# Reading a nanobody interface, mutant by mutant

The target, a bacterial PIN domain-containing protein: MRKSIYLDINIVIDILDTNRPNSQSAKALLKHLSYENIKIVISEDMLSTIFYIVKNKQAVLEFFQLIQKRWLISPFGQDVIKEAIKLSLAKNLDFEDTAQCLCAKENGCMALITNDHRFYDCGIKQYTSDEALKNISTFH

The starting binder, a nanobody (VHH): EVQLVESGGGLVQPGRSLTLSCAASGFTIDDYIMGWYRQAPGKQRELVAAILIGLPIYADSVKGRFTISRDNAKNSIYLQMNSLRPEDTALYYCAALSTGQFKFYWGQGTQVTVSS

Predicted starting complex, target first:
């Protein structure tokens, strides 16, 4: 089975926005993942968020056209949503972070990439973009 | 000032090959998502090939016949077009997506005509 890594929405934004401090490490990571034939997974809610916040809608749609050919754009699904709601209510967690982590777990991702040190821990290994670059050989 | 200049278009017979070049200035191509698009008369502009963060992507109609590549030292991308068909006839555009501003930049285009 082909190995996969889940990207937090902020990693996708880092790739797209060269003014963000982690942009270069995020791009470098994705380049290496592509060379290693590791499948990139994101959740489909990210498309709605990116489309909403970016003014140039045509440019965003062109970007979506490119990623849909090679990335897996996964829905959350009812089970992930139900569990994320339950956990967020019970433990006062960030719903979006919780849903993303559970989505990565349900897709069998070997790791989740985020530069947010407070990101919800659902039991999947997490790396910053810099940490993932330094440990790229462990993703085999 | 961002500029994209295509070259290498022309009239060729079916089955022959052609290489398109796109020289970029005003930015470093490694920082952008670079690609080739084409527009045939009466049709919408369509993606031909792109480099998504080091990963080449191709339209289904050109897979196995076309190859996108880049030369960072010359700040250029290329499209090697093999086994050309009449339906490949189009105005070919080099394009760059600025990730920092979500802005597409387009060249003026180079004509490729495949005819007997």

The site is mostly helical. It combines hydrophobic target residues, including I15, L16, L30, F63, L66 and I67, with charged ones such as K31, E62, K69 and R70. All structures and binding effects here, however believable, are computed rather than measured.

Numbering is sequential along each chain and follows no antibody scheme. Residues belong to the binder unless identified as the target's. Each mutant is built on and compared with the incumbent, the best design so far.

## 1. A50G and I53F

Which label fits A50G with I53F: beneficial, detrimental or neutral?

Prediction: Neutral, so the starting design stays. In CDR2, glycine gives up alanine's contact with target L66. F53 keeps target I15 and L30, loses target K27 and gains a backbone hydrogen bond to target S34, which L55 stops packing against. Gains and losses may cancel.

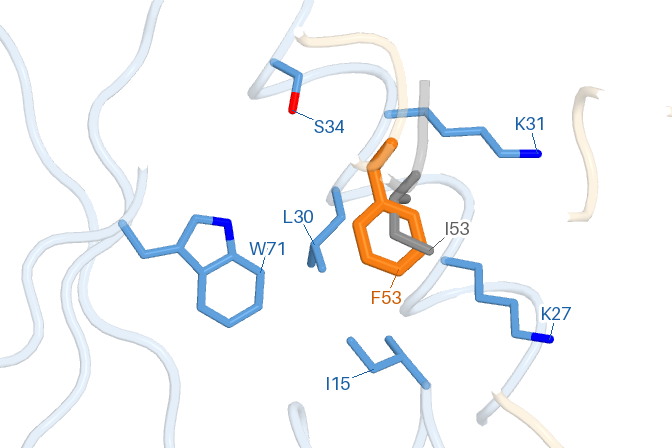
I53F near target I15, K27, L30 and S34, with the old side chain gray, the new one orange and target residues blue. Each close-up shows one of several predicted models, with close polar atoms joined by dashes; some don't hold up in repeat predictions, and the text doesn't count them.

## 2. I53Q and Y58T

If I53Q and Y58T were the only differences from the incumbent, would binding remain the same?

Prediction: No, it would decrease. The mutant has no reliable modelled pose, so its contacts are unknown. Polar glutamine may suit target I15 and L30 less well than isoleucine does, but replacing Y58, a CDR2 residue grazing target K69, could also contribute.

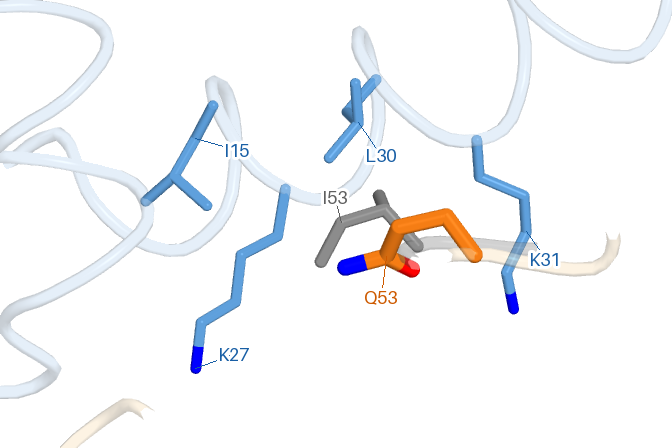
I53Q with target I15, K27, L30 and K31.

## 3. Y58F

Would the Y58F mutant be preferred over the incumbent for engaging the target?

Prediction: No; neither is expected to bind better, and Y58 stays. Either ring only brushes target K69, suggesting that the hydroxyl adds little. Elsewhere, I53 loses contact with target I15.

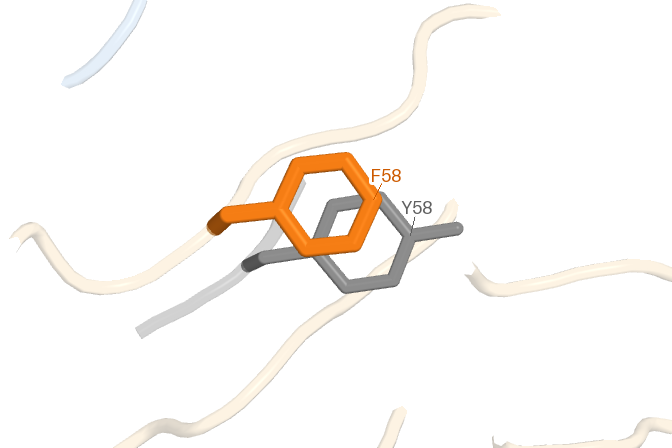
Y58F, with no target residue near enough to be drawn.

## 4. I53F and K103I

Is I53F with K103I beneficial, detrimental or neutral?

Prediction: Beneficial, and both mutations are carried forward. F53 again holds target I15 and L30 while losing target K27. In CDR3, K103 skims target N56 and A59, and I103 skims only the former. T99 gains a hydrogen bond to the backbone of target I15. Since I53F was neutral alongside A50G, either K103I helps or A50G masked a benefit, or both.

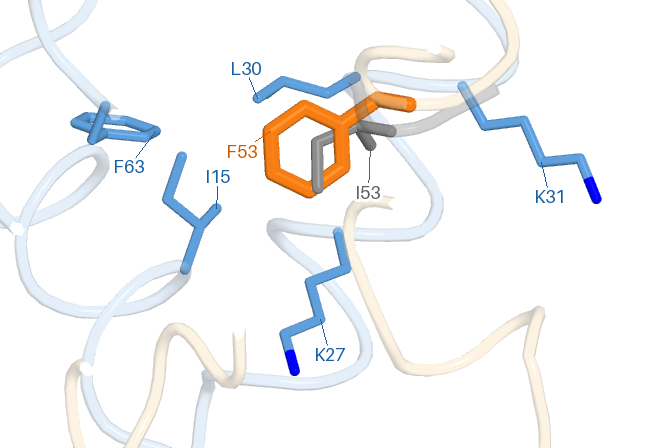
I53F with target I15, K27, L30, K31 and F63.

## 5. A50L and L52F

With only A50L and L52F changed, would binding remain the same?

Prediction: No, it would decrease sharply. In the incumbent's CDR2, A50 grazes target L66 and L52 rests against target I67. The mutant cannot be placed with confidence, so crowding by two larger side chains is only a plausible explanation.

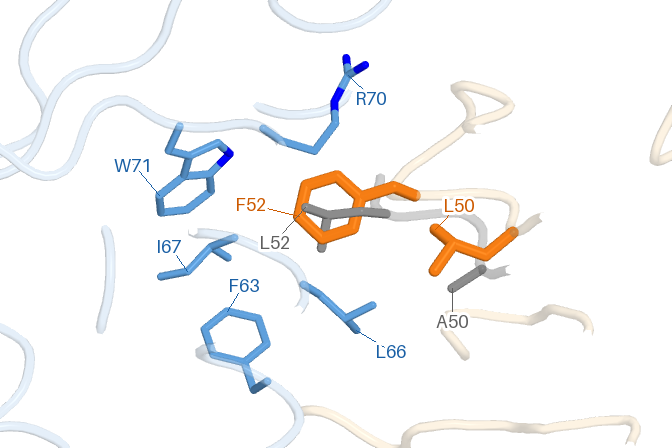
A50L and L52F with target F63, L66, I67, R70 and W71.

## 6. Y58Q and F102Y

Would a mutant carrying Y58Q and F102Y be preferred over the incumbent?

Prediction: No, the incumbent is expected to bind better. In CDR3, F102 nestles among target L16, V54, A59, V60 and F63. Tyrosine retains only target L16 and V54 from that patch, perhaps because its hydroxyl suits nonpolar surroundings poorly. Q58 also loses the faint contact with target K69. New hydrogen bonds from F53 and T99 do not compensate.

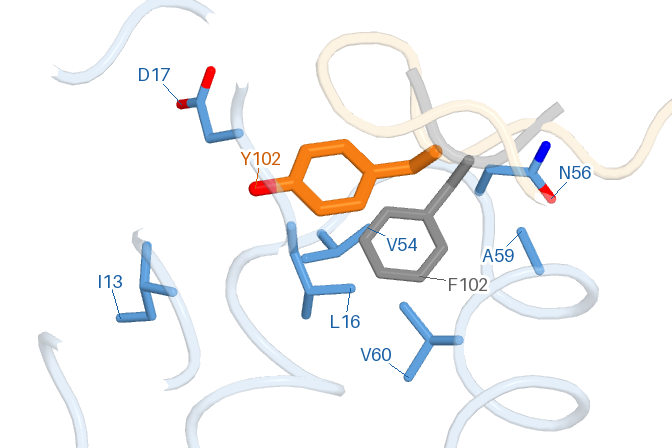
F102Y with target L16, V54, N56, A59 and V60.

## 7. I57E

Which describes I57E: beneficial, detrimental or neutral?

Prediction: Neutral, so I57 stays. This CDR2 isoleucine lies against target L66, K69 and R70. Glutamate keeps only the arginine, adding a salt bridge to it. That attraction, with contacts gained by Y37, A50 and L52, may offset the lost packing.

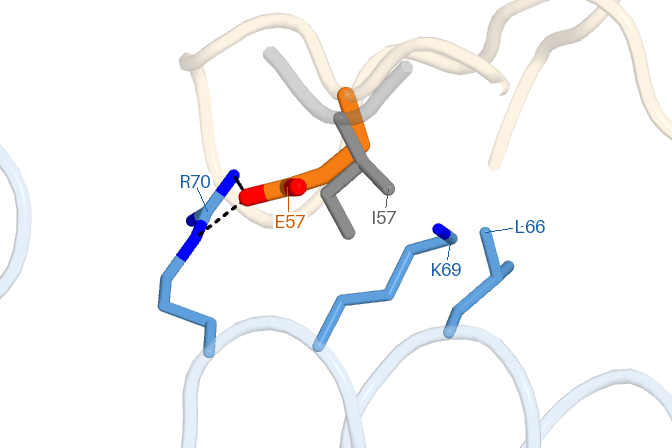
I57E with target L66, K69 and R70.

## 8. I57Y and F104H

If I57Y and F104H were the only differences, would binding hold steady?

Prediction: No, it would fall steeply. No dependable pose emerges to show why. Tyrosine may be too bulky beside target L66, K69 and R70, or the more polar histidine may poorly replace F104, a CDR3 residue lying against target A59 and E62.

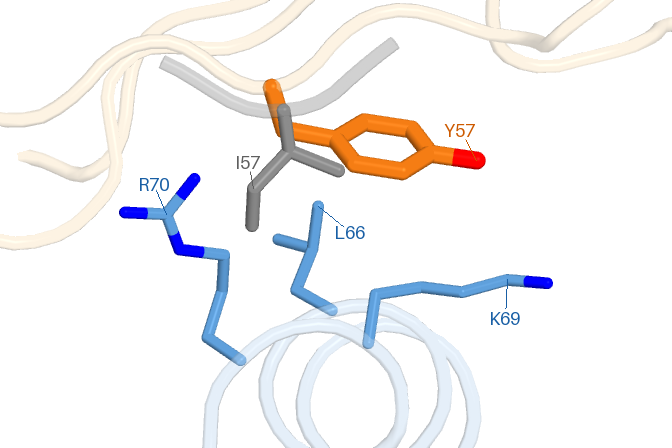
I57Y with target L66, K69 and R70.

## 9. I33T and F104Y

Would I33T with F104Y be the better choice for engaging the target?

Prediction: No, the incumbent binds better in the model. Y104 preserves the packing against target A59 and E62. In CDR1, however, T33 loses isoleucine's contact with target F63 and hardly reaches target L66. Framework Y37 also loses its hydrogen bond to target E62. The smaller, polar threonine is the likelier culprit, though it is not tested alone.

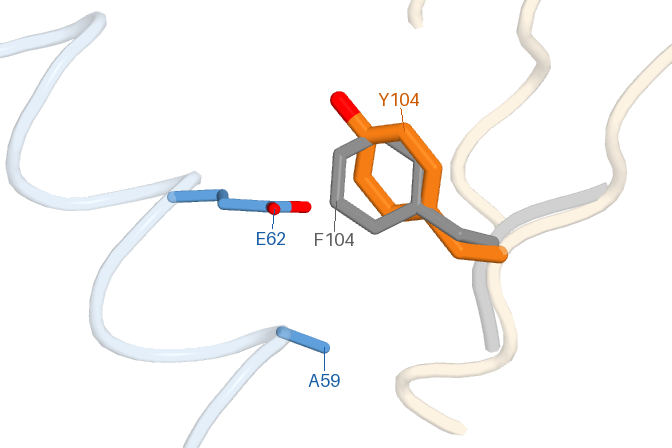
F104Y with target A59 and E62.

## 10. F102V

Is F102V beneficial, detrimental or neutral?

Prediction: Beneficial, making this the incumbent. Valine keeps target L16, V54, A59 and V60, plus the backbone hydrogen bond to target N56. It gives up target F63, which F53 and T99 now touch, while G100 shifts its backbone hydrogen bond from target L16 to target T18. A compact hydrophobic side chain may let CDR3 settle better, even though Y37 loses its bond to target E62.

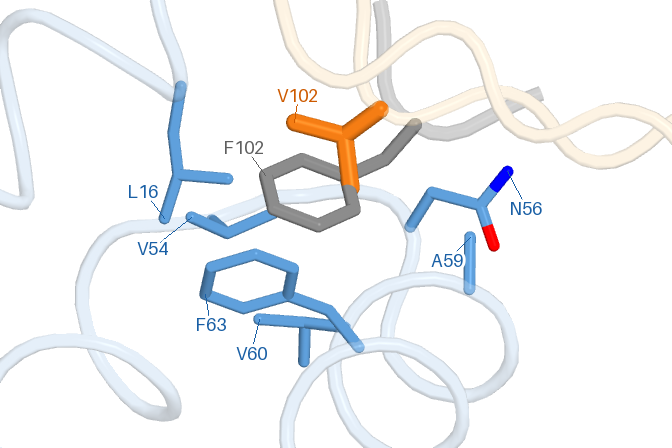
F102V with target L16, V54, N56, A59, V60 and F63.

## 11. I57W and A59W

Would binding remain the same with just I57W and A59W added?

Prediction: No, it would decrease greatly. W57 keeps target K69 but loses target L66 and R70. Nearby in CDR2, alanine 59 grazes target K69, whereas W59 finds no lasting contact. I33, L52 and F53 all lose hydrophobic contacts, suggesting that the large rings unsettle the wider interface.

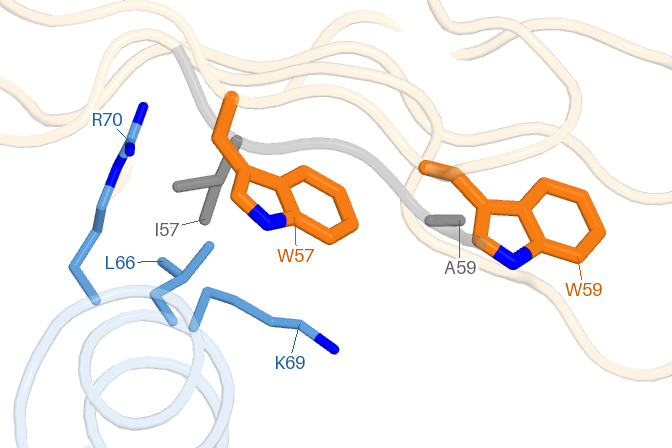
I57W and A59W with target L66, K69 and R70.

## 12. G54Y and L55T

Would G54Y with L55T be preferred over the incumbent?

Prediction: No; neither is modelled to bind better, so the incumbent stays. In CDR2, G54 scarcely meets target Y35, while Y54 spreads over target K31, S34 and Y35. T55 keeps target R70 and swaps leucine's packing against target S34 for hydrogen bonds. However, L52 loses target L66, and F53 loses target I15 and F63, possibly cancelling the gains.

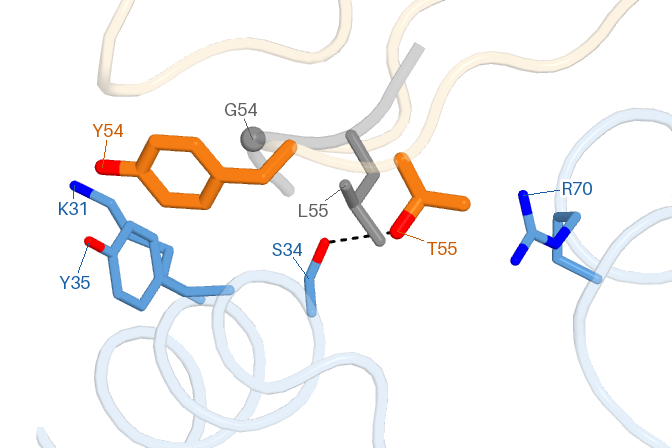
G54Y and L55T with target K31, S34, Y35 and R70.

## 13. I57V and F104I

Which label suits I57V with F104I: beneficial, detrimental or neutral?

Prediction: Beneficial, and both mutations join the incumbent. V57 keeps only target K69, while I104 covers target A59 and E62 as phenylalanine did. In the framework, Y37 gains packing and a hydrogen bond with target E62, and L47 reaches target Q65. Smaller side chains may let the framework sit closer, but neither mutation can be credited separately.

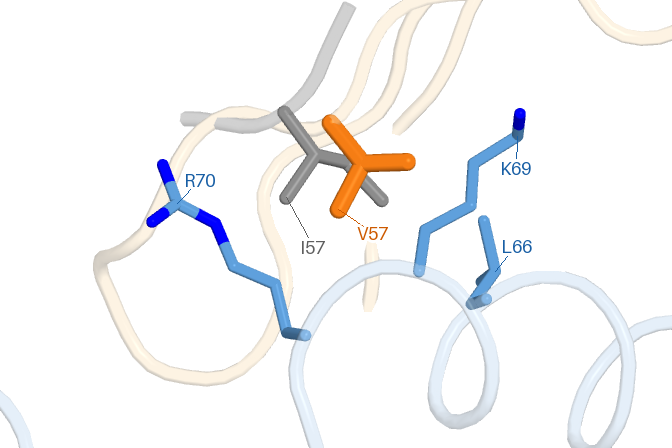
I57V with target L66, K69 and R70.

## 14. F53W and G100P

If only F53W and G100P differed from the incumbent, would binding be unchanged?

Prediction: No, it would drop sharply. W53 keeps target I15, L30 and K31 and adds target F63, but loses the backbone hydrogen bond to target S34. In CDR3, P100 merely leans on target T18, whereas glycine forms backbone hydrogen bonds with target I15 and T18. Proline's rigidity and missing amide hydrogen could explain this, though tryptophan may share the blame.

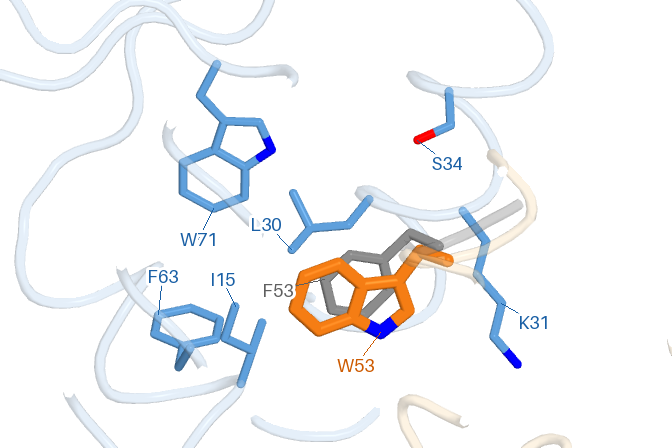
F53W with target I15, L30, K31, S34 and F63.

## 15. L52S and V57L

Would L52S with V57L engage the target better than the incumbent?

Prediction: No, the incumbent is expected to bind far better. L52 packs against target L66, I67 and R70, while S52 offers only a backbone hydrogen bond to the arginine. L57 adds target L66 and R70, but I33 loses target F63 and L47 loses target K69. Removing hydrophobic bulk at position 52 is a plausible cause.

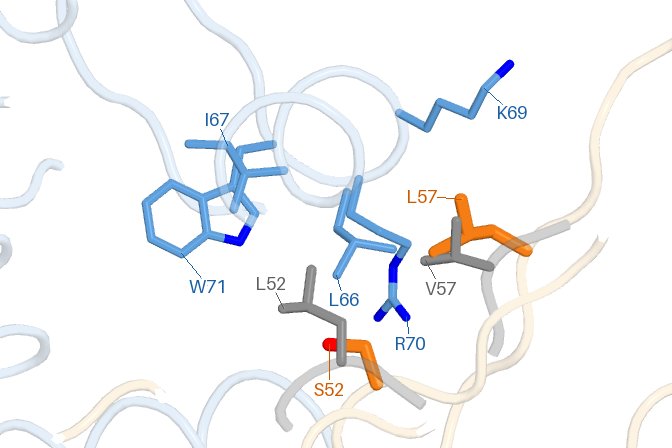
L52S and V57L with target L66, I67, K69 and R70.

## 16. L52I

Is L52I beneficial, detrimental or neutral?

Prediction: Detrimental. Isoleucine retains target L66 and I67 but loses target R70, and A50 loses target L66. Extra packing by F53 and V57 does not compensate. Because these isomers are similarly hydrophobic, the position of the branch probably matters.

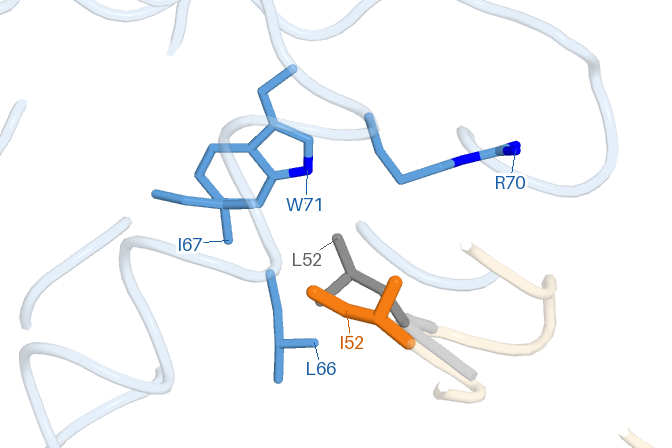
L52I with target L66, I67, R70 and W71.

## 17. L55F and L97D

With L55F and L97D as the only changes, would binding remain the same?

Prediction: No, it would decrease greatly. F55 meets target S34 and R70 as leucine does. In CDR3, L97 rests on target F63, but D97 only skims target A59 and F63, and Y37 loses its hold on target E62. A charge beside nonpolar surface is the likelier problem, although the mutations are not separated.

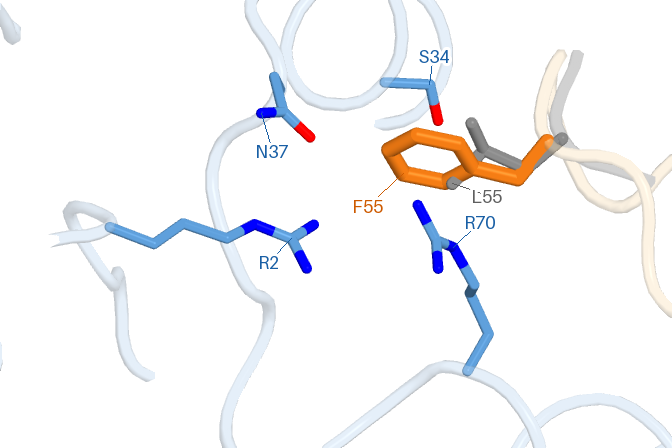
L55F with target R2, S34, N37 and R70.

## What this target wants from a binder

The best design is mutant 13, carrying I53F, I57V, F102V, K103I and F104I. It is predicted to bind far better than the start, with a confidently modelled interface.

Its sequence: EVQLVESGGGLVQPGRSLTLSCAASGFTIDDYIMGWYRQAPGKQRELVAAILFGLPVYADSVKGRFTISRDNAKNSIYLQMNSLRPEDTALYYCAALSTGQVIIYWGQGTQVTVSS

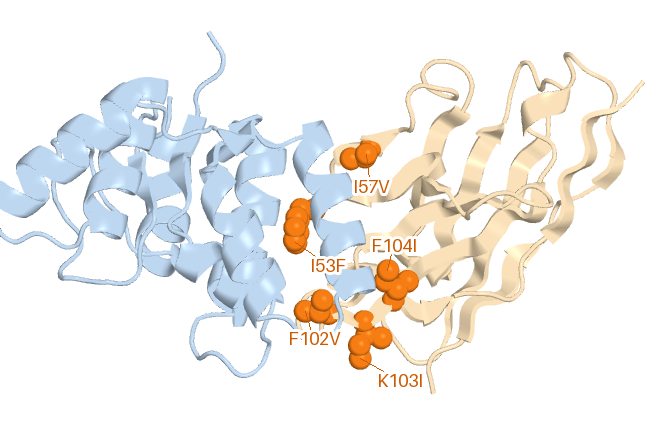
The final complex, with the target pale blue, the binder pale orange and side chains that differ from the start as orange spheres.

The predictions favor well-fitted hydrophobic side chains. Single mutations give the clearest evidence: leucine over isoleucine at binder position 52, against target L66, I67 and R70, and valine over phenylalanine at 102, against target L16, V54, A59 and V60. Paired mutations suggest phenylalanine at 53, compact aliphatic residues at 57 and 104, and keeping I33 and L97 against target F63. I103 accompanies a predicted gain despite little contact.

Polar contacts complete the modelled interface: D30 pairs with target K31, Y37 bonds to target E62, and T99 and G100 hold the target's backbone. Extra contacts alone promise no gain, as the neutral G54Y and L55T pair shows.

The predictions disfavor large aromatics at 52 or 57, polar replacements at 33, 52 or 53, tyrosine at 102, aspartate at 97 and proline at 100. Each appears only alongside another mutation, so these cautions remain inferences.